Biochemist: The target is the Rap1a immunity protein domain-containing protein from Massilia horti, and the binder is a nanobody.
Target sequence: MIFGLLVVVGGYAAGAGKTILFPPQLSSTDFVRQWRGAPGFPADWPPRVQGDKAYAEGYLAAVVDLTQGTKWCSPAQMEPGERDDRVIYAVEKSPTNTNAAKALLDQYVARFPCQ
Starting nanobody sequence: QVQLVESGGGLVQPGGSLRLSCAASGFTLRDGSMGWYRQAPGKQRELVARFYSSGSTYYADSVKGRFTISGDNAKNTVYLQMNSLKPEDTAVYYCNALEYDDRDFFSDYDYWGQGTQVTVSS

Computed backbone of the complex, before any changes:
Amino acid sequence: MIFGLLVVVGGYAAGAGKTILFPPQLSSTDFVRQWRGAPGFPADWPPRVQGDKAYAEGYLAAVVDLTQGTKWCSPAQMEPGERDDRVIYAVEKSPTNTNAAKALLDQYVARFPCQ
Amino acid sequence: QVQLVESGGGLVQPGGSLRLSCAASGFTLRDGSMGWYRQAPGKQRELVARFYSSGSTYYADSVKGRFTISGDNAKNTVYLQMNSLKPEDTAVYYCNALEYDDRDFFSDYDYWGQGTQVTVSS
Repeated sequence: MIFGLLVVVGGYAAGAGKTILFPPQLSSTDFVRQWRGAPGFPADWPPRVQGDKAYAEGYLAAVVDLTQGTKWCSPAQMEPGERDDRVIYAVEKSPTNTNAAKALLDQYVARFPCQ
Repeated sequence: QVQLVESGGGLVQPGGSLRLSCAASGFTLRDGSMGWYRQAPGKQRELVARFYSSGSTYYADSVKGRFTISGDNAKNTVYLQMNSLKPEDTAVYYCNALEYDDRDFFSDYDYWGQGTQVTVSS
């Protein structure tokens, strides 16, 4: 008396999607878009675009606050506005779209190591 | 080829106002920053204000609260609104553009305008 092992190989297995409900991870491409805003003067931007810029500013501030002095060190001879502008430029020029906080931190670490 | 054209200088009485403009061609404000330096006779050129592509700004302590820099990224133009002018603001004002190099952070290119005279005198 032998029982056969039935192996069903069929169908297409769809992987379960993972839903990120709140807050979603911010991509580096979306961060740069929010940071850059729109053409013209910032004061004339649509309210949604101004809100996106404010969100990106707060996002960057949190990354800097957590990591400056431990993961990387601010250069004494460069204004913080220039430091950050150069980092964001480097993120924008990177071919890789990834988590925004990681992309930003990687650029701060690469450009401003603690000595 | 980057060219910077300044305008808006002139003679003004103390307490007056002037607005400088600097229009860039061959340079995109998204790819760097623009600002204003000034040089009085016999003095070193000093940074007055800078506008970064992000919209952030810098001001020298001597002009904070009196001068405002703004940028129009659609026109690659920066403006310097100079209020409450003092005789010590008398100088040649130079527009500067700093173009970032995406391959080498420290190989940036500076470009300079020809300067515009600001004279604050009774």
Structures and binding effects alike are computed here; nothing has been measured. Residues are numbered sequentially along each chain. The first design changes Tyr52 to Phe, in CDR2 of the nanobody. How does it fare?

Structural biologist: It is a poorer predicted binder than the starting design, which stays the running best. In the start, Tyr52 lies against the target's Gly81, Glu82 and Asp85. The edit removes only a hydroxyl and keeps the aromatic ring, yet the model no longer settles on a reliable placement, so no new contacts can be read. Tyr52 has no hydrogen bond listed in the start, so the contacts alone don't explain the drop.

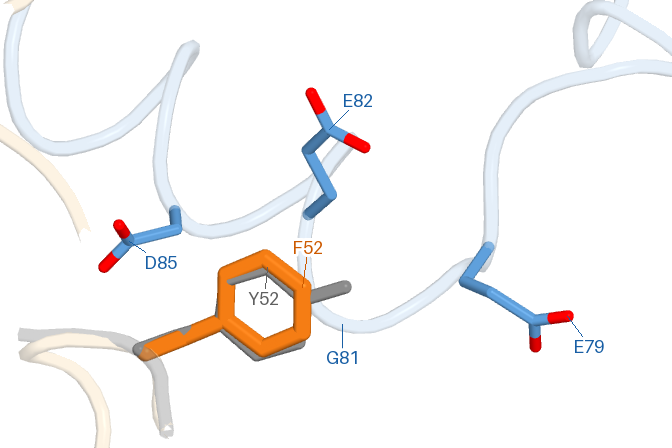
Close-up of Tyr52 to Phe near the target's Glu79, Gly81, Glu82 and Asp85, with the old side chain in gray, the new one in orange and the target's residues in blue. Each close-up shows one of several predicted models, with close polar atoms joined by dashes; the description keeps to bonds found in a majority of the models.

Biochemist: The next design goes back to the start and makes one edit in CDR3, Phe105 to Glu. What does that do?

Structural biologist: Predicted affinity is about the same, and the start remains the running best. Phe105 sits against the target's Arg86, Arg111 and Phe112. Glu105 gives up that packing, but its backbone hydrogen-bonds to the target's Arg86. Nearby, the binder's Phe106 picks up the target's Met78, while Asp102 leaves the target's Tyr89. The likely reading is that Phe105's packing contributes little overall, so its loss is easily offset.

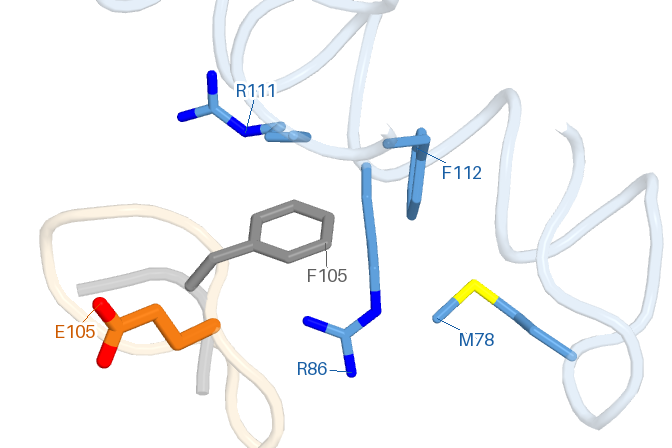
Close-up of Phe105 to Glu, with the target's Met78, Arg86, Arg111 and Phe112.

Biochemist: Now three edits together on the starting design: Tyr52 to Phe and Ser53 to Arg in CDR2, plus Phe105 to Glu in CDR3. Where does that land?

Structural biologist: It is a poorer predicted binder, and the start is kept. Ser53 originally hydrogen-bonds to the target's Arg36 and Asp85 with its side chain, and to Asp85 with its backbone as well. In the triple variant, none of the three new side chains has a dependable position, so there is no new interface to compare. Two of the edits have been seen alone: Tyr52 to Phe lowered the prediction and Phe105 to Glu left it level. The effect of Arg53 can't be separated out here.

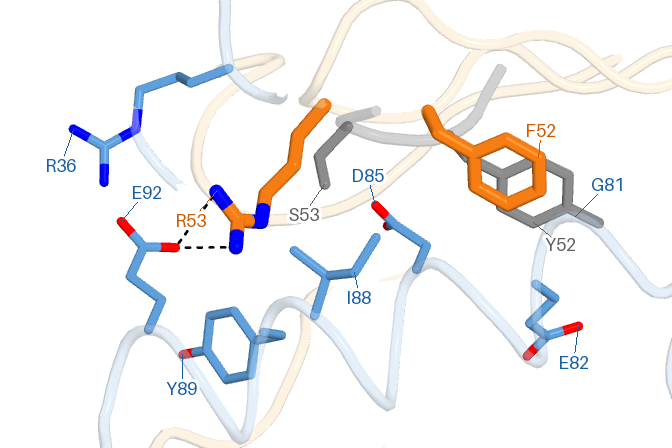
Close-up of Tyr52 to Phe and Ser53 to Arg, with the target's Arg36, Gly81, Glu82, Asp85, Ile88, Tyr89 and Glu92.

Biochemist: The next design, again from the start, combines Ser56 to Asp in CDR2 with Tyr100 to Trp in CDR3. What is predicted?

Structural biologist: Predicted affinity decreases, so the running best is unchanged. Ser56 only grazes the target's Gly81. Tyr100 does more: it hydrogen-bonds to the target's Asp85 and rests against Asp85, Arg86 and Tyr89. With both edits in place, the modelled docking becomes unreliable. Asp56 would bring negative charge towards the target's acidic Glu82 and Asp85, which may be part of the problem, but the larger Trp100 could equally be responsible.

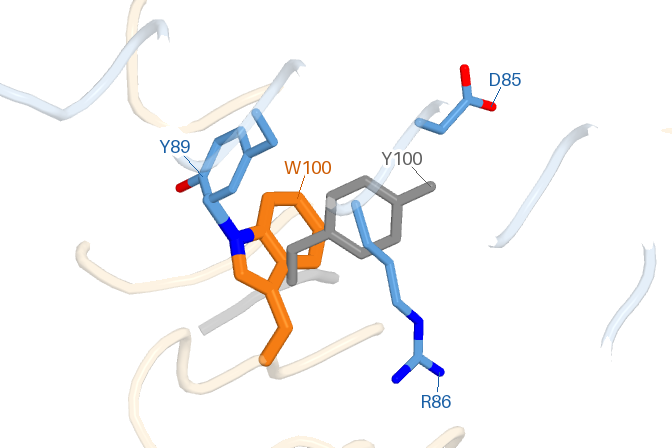
Close-up of Tyr100 to Trp, with the target's Asp85, Arg86 and Tyr89.

Biochemist: Here is a single edit at that same CDR3 position of the start: Tyr100 to Glu. What happens?

Structural biologist: This too is a poorer predicted binder than the start, which carries on. Because nothing else changes, the drop belongs to this edit. Glu100 lacks the aromatic ring that lies against the target's Arg86 and Tyr89, and it places a negative charge where Tyr100 hydrogen-bonds to the target's Asp85. Repulsion between the two acids is a plausible cause, though the variant has no trustworthy pose in which to check it.

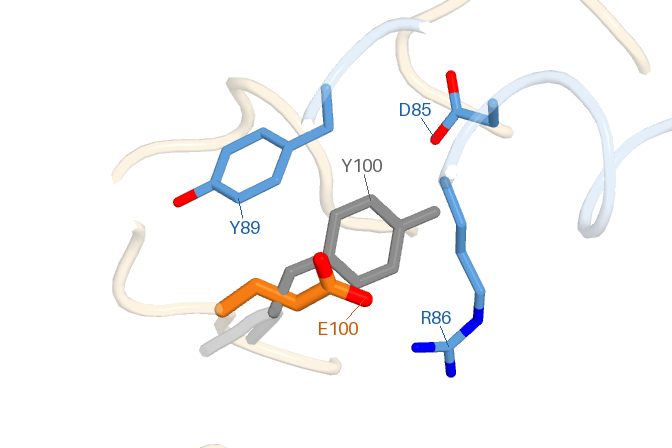
Close-up of Tyr100 to Glu laid onto the earlier design's pose, with the target's Asp85, Arg86 and Tyr89.

Biochemist: Moving to CDR1, the next design changes only Arg30 to Ser in the start. Does the prediction move?

Structural biologist: Hardly at all; the two designs are level, and the start stays in place. Arg30 forms a salt bridge with the target's Glu92 but also sits close to the target's Arg36, which carries the same charge. Ser30 loses both interactions and makes only slight contact with the target's Tyr89. Losing an attraction and a repulsion together may roughly cancel. Small shifts elsewhere, such as a new hydrogen bond from the backbone of the binder's Gly55 to the target's Lys53, may also help to even things out.

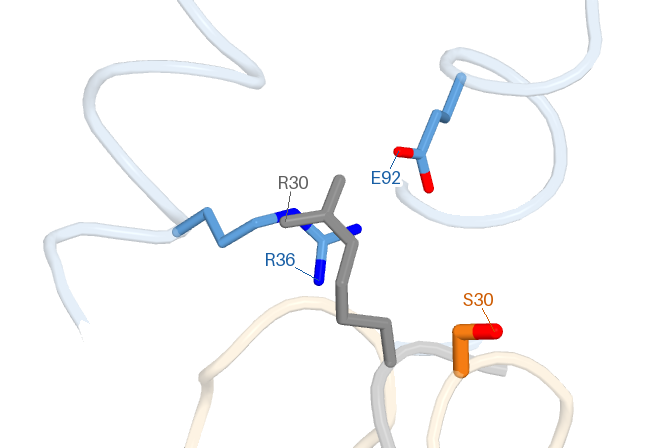
Close-up of Arg30 to Ser, with the target's Arg36 and Glu92.

Biochemist: Three edits on the start again: Ser53 to Asp and Tyr58 to His in CDR2, and Phe105 to Gln in CDR3. What is the result?

Structural biologist: No real change in predicted affinity, so the start is still the running best. Asp53 forms a salt bridge with the target's Arg36 and keeps its backbone hydrogen bond to the target's Asp85, but the side-chain bond to Asp85 goes. His58 stays against the target's Glu79 and adds a hydrogen bond to it. Gln105 rests on the target's Met78 and Arg86, no longer reaching Arg111 or Phe112. Gains and losses seem to balance, though the individual shares are unknown.

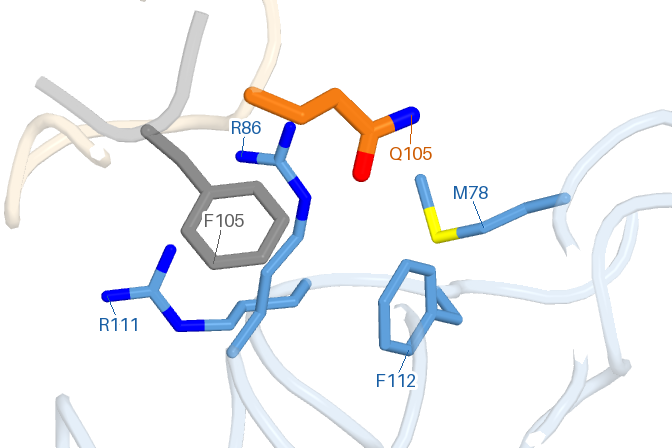
Close-up of Phe105 to Gln, with the target's Met78, Arg86, Arg111 and Phe112.

Biochemist: The next design puts two edits on the start: Ser53 to Arg in CDR2 and Phe105 to Glu in CDR3, with Tyr52 left alone. How does this pair do?

Structural biologist: It is a far better predicted binder and becomes the running best. Arg53 lies against the target's Tyr89, and its backbone hydrogen-bonds to the target's Arg36, replacing Ser53's bonds to Arg36 and Asp85. Glu105 has no lasting contact with the target. The binder's Ser54 and Ser56 now sit against the target's Asp85, while Tyr100 loses its packing on Asp85 and Arg86. Since Phe105 to Glu alone changed nothing, the gain appears to come with Arg53, at least when Glu105 is present. Its longer side chain, able to reach Tyr89, is a likely contributor.

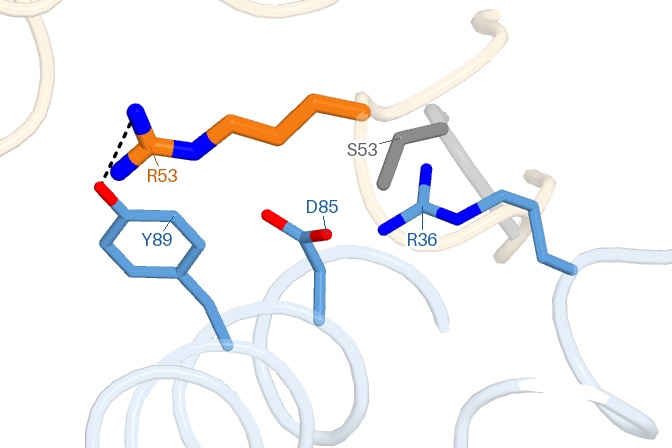
Close-up of Ser53 to Arg, with the target's Arg36, Asp85 and Tyr89.

Biochemist: Building on that pair, the next design has Met34 to Ile in CDR1, and Tyr52 to Phe and Gly55 to Ser in CDR2. Is it any different?

Structural biologist: Yes, predicted affinity increases, and this design takes over as the running best. Position 34 has no steady contact with the target before or after. Tyr52 had gained a hydrogen bond to the target's Glu79 in the previous running best; Phe52 loses it but still lies against Gly81, Glu82 and Asp85. Ser55 hydrogen-bonds to the target's Arg36 and rests on it, where Gly55 offered only a backbone bond to the target's Lys53. That added polar side chain may help, but the three edits aren't separated. Phe52 also lowered the prediction on the starting design, so its effect seems to depend on its surroundings.

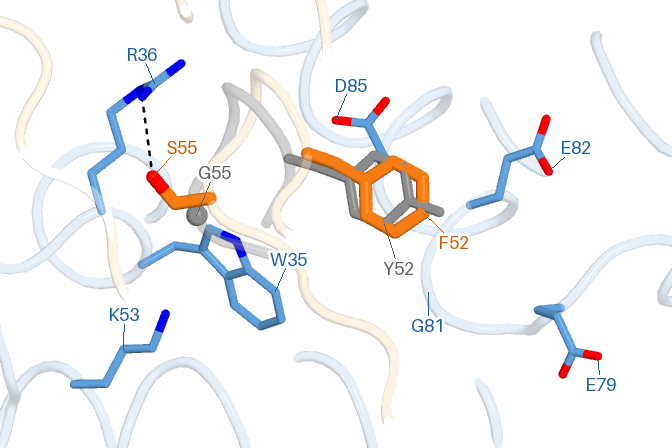
Close-up of Tyr52 to Phe and Gly55 to Ser, with the target's Trp35, Arg36, Lys53, Glu79, Gly81, Glu82 and Asp85.

Biochemist: From this new running best, three more edits: Ser54 to Asp and Tyr58 to Lys in CDR2, and Asp104 to Leu in CDR3. What is predicted?

Structural biologist: A far poorer binder, so these edits are not carried forward. Ser54 is well embedded: its side chain hydrogen-bonds to the target's Asp85, its backbone bonds to Trp35 and Asp85, and it touches Asp85, Ile88 and Tyr89. Tyr58 lies against the target's Glu79, and Asp104 makes only light contact with Arg86 and Tyr89. The variant's pose is too uncertain to show what replaces all this. The larger Asp54 may fit badly where a small serine sits, but the blame can't be assigned to one edit.

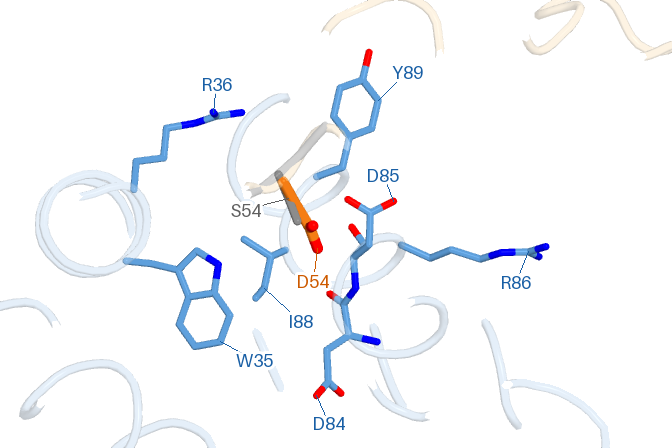
Close-up of Ser54 to Asp laid onto the earlier design's pose, with the target's Trp35, Arg36, Asp84, Asp85, Arg86, Ile88 and Tyr89.

Biochemist: The next design changes Leu29 to Phe in CDR1 and Arg53 to Gly in CDR2 of the running best. And the outcome?

Structural biologist: Predicted affinity decreases sharply, and the running best stands. Leu29 has no steady contact with the target. Arg53 lies against the target's Tyr89, and its backbone hydrogen-bonds to Arg36 and Asp85. Gly53 has no side chain to cover Tyr89, a reasonable suspect for the loss. Still, the modelled arrangement is unreliable and Phe29 changed at the same time.

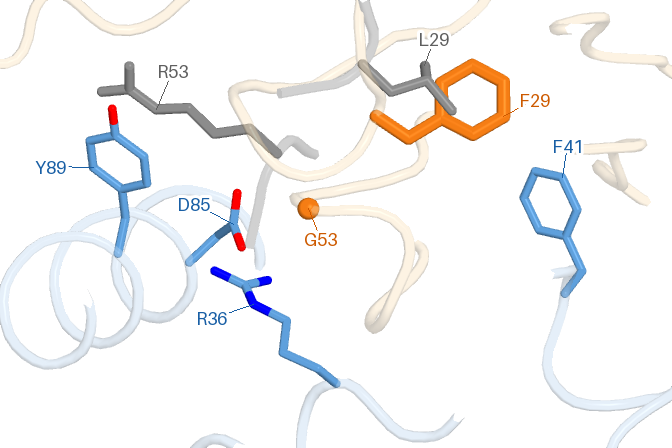
Close-up of Arg53 to Gly and Leu29 to Phe, with the target's Arg36, Phe41, Asp85 and Tyr89.

Biochemist: Three edits on the same running best: Arg30 to Ser in CDR1, Phe52 to Tyr in CDR2 and Glu105 to Phe in CDR3. How do they score together?

Structural biologist: Together they make a poorer predicted binder, and the running best is retained. The edited positions themselves show little: Tyr52 covers the same Gly81, Glu82 and Asp85 of the target as Phe52 did, Phe105 touches Arg86 as lightly as Glu105, and Ser30 loses only a faint contact with Tyr89. The visible losses are next door. The binder's Arg53 drops its backbone bond to the target's Asp85, and Ser56 loses its packing on Trp35 and its hydrogen bond to the backbone of Gly81. Those losses may account for the drop, but not for which edit causes it.

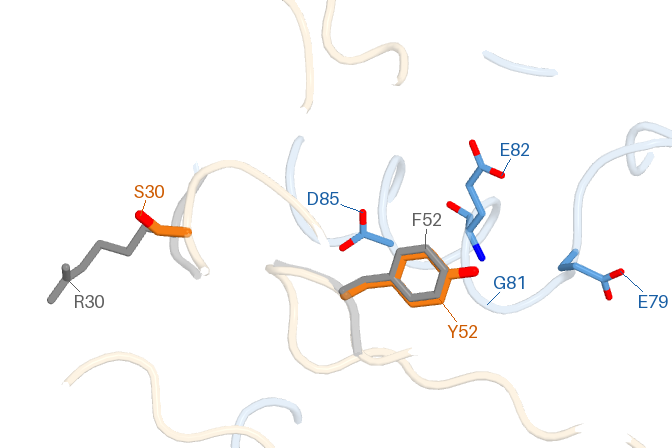
Close-up of Phe52 to Tyr and Arg30 to Ser, with the target's Glu79, Gly81, Glu82 and Asp85.

Biochemist: Now Arg53 to Gly by itself, again on the running best. What does it show?

Structural biologist: It is a far poorer predicted binder, so Arg53 stays. This time the edit stands alone, and the loss is its own. Gly53 barely meets the target's Asp85; the packing on Tyr89 and the backbone bonds to Arg36 and Asp85 are gone. Ser55 of the binder finds new hydrogen bonds to the target's Arg36 and Lys53, and Tyr100 regains Arg86, but these don't compensate. The missing side chain is the simplest explanation.

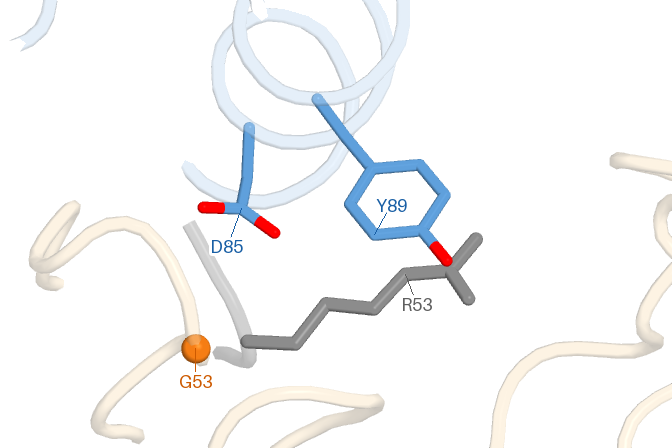
Close-up of Arg53 to Gly, with the target's Asp85 and Tyr89.

Biochemist: The next design pairs Phe52 to Leu in CDR2 with Phe106 to Ser in CDR3. What does the prediction say?

Structural biologist: Predicted affinity falls by a large margin, leaving the running best in place. Phe52 covers the target's Gly81, Glu82 and Asp85, and Phe106 also lies against Glu82. Both aromatic rings disappear at once, which probably weakens the packing on this stretch. No dependable pose shows what the new residues do, and the two effects can't be told apart.

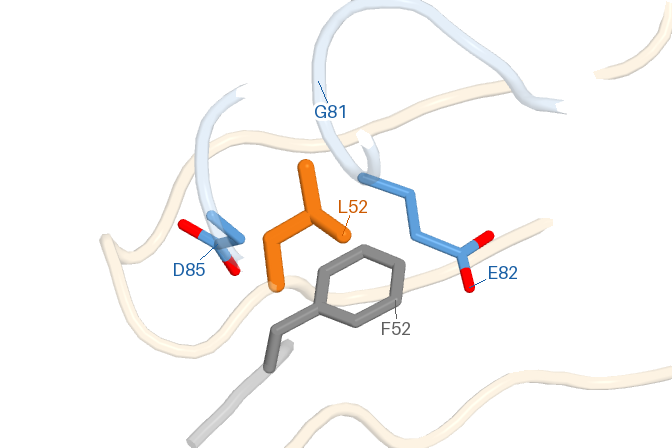
Close-up of Phe52 to Leu, with the target's Gly81, Glu82 and Asp85.

Biochemist: One edit at the beginning of CDR3 follows, Leu98 to Lys on the running best. Does it matter?

Structural biologist: It does: this is a better predicted binder and the new running best. Leu98 had no steady contact with the target, whereas Lys98 sits against Glu79. Opposite charges there are a likely source of the gain. Around it, the binder's Tyr37 hydrogen-bonds to the same Glu79 and Leu47 meets the target's Pro80. There are costs too, including the backbone bonds from Arg53 to the target's Asp85 and from Ser54 to Trp35.

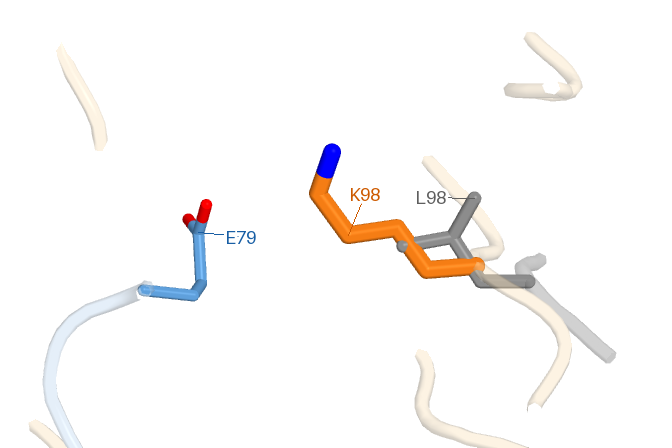
Close-up of Leu98 to Lys, with the target's Glu79.

Biochemist: On that design, Ser54 to Arg in CDR2 is tried alone. What is the effect?

Structural biologist: Predicted affinity drops steeply, and the edit is not kept. Ser54 bonds to the target's Asp85 through both side chain and backbone, and nestles against Asp85, Ile88 and Tyr89. Arg54 instead forms a salt bridge with the target's Glu92 while sitting near the like-charged Arg36. The whole pose shifts, and the binder's Arg53 and Ser55 lose their hydrogen bonds to Arg36. Arginine is probably too bulky for the place serine occupies.

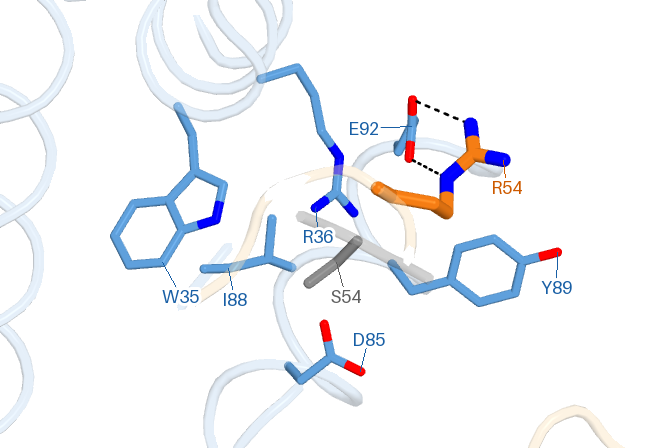
Close-up of Ser54 to Arg, with the target's Trp35, Arg36, Asp85, Ile88, Tyr89 and Glu92.

Biochemist: Which design finishes as the overall best, and how does it differ from the start?

Structural biologist: The one with Lys98, predicted to bind far better than the start. It carries Ile34, Phe52, Arg53, Ser55, Lys98 and Glu105.
Final nanobody sequence: QVQLVESGGGLVQPGGSLRLSCAASGFTLRDGSIGWYRQAPGKQRELVARFFRSSSTYYADSVKGRFTISGDNAKNTVYLQMNSLKPEDTAVYYCNAKEYDDRDEFSDYDYWGQGTQVTVSS

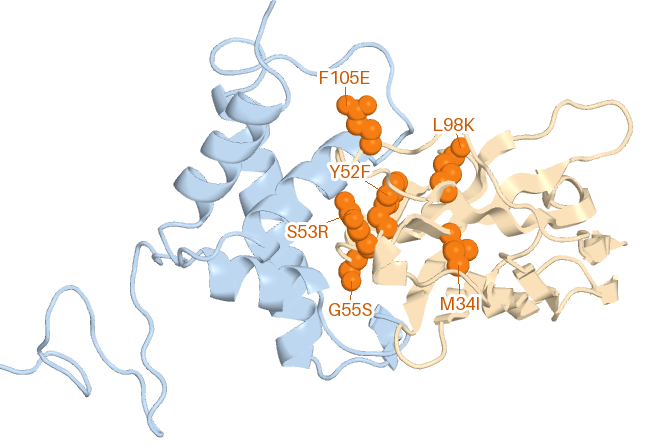
The whole final complex, with the target in pale blue, the binder in pale orange and the side chains that differ from the start as orange spheres.

Biochemist: So what does this target want from a binder?

Structural biologist: The predictions favor a CDR2 that fits closely over the target's Arg36, Asp85 and Tyr89, supported by CDR3. Position 53 wants a long side chain: Arg53 came with the largest gain, and cutting it to glycine alone was very costly. Position 54 wants a small, polar serine. Arginine there was far worse by itself, and aspartate was far worse in company. Serine at 55 can engage the target's Arg36, though its benefit was never isolated.

Position 52 suits an aromatic residue over the target's Gly81, Glu82 and Asp85. Whether Tyr or Phe is preferred depends on the rest of the design, and leucine was tested only alongside the loss of Phe106. In CDR3, Tyr100 is worth keeping for its hydrogen bond to the target's Asp85, since glutamate alone lowered the prediction. Lysine at 98 suits the target's acidic Glu79. Position 105 looks tolerant: glutamate alone changed nothing.

What to avoid, then, is bulk at 54, a bare glycine at 53, and a negative charge at 100, beside the target's Asp85. Acids aren't excluded everywhere, as Asp53 could pair with the target's Arg36 in a design that held level.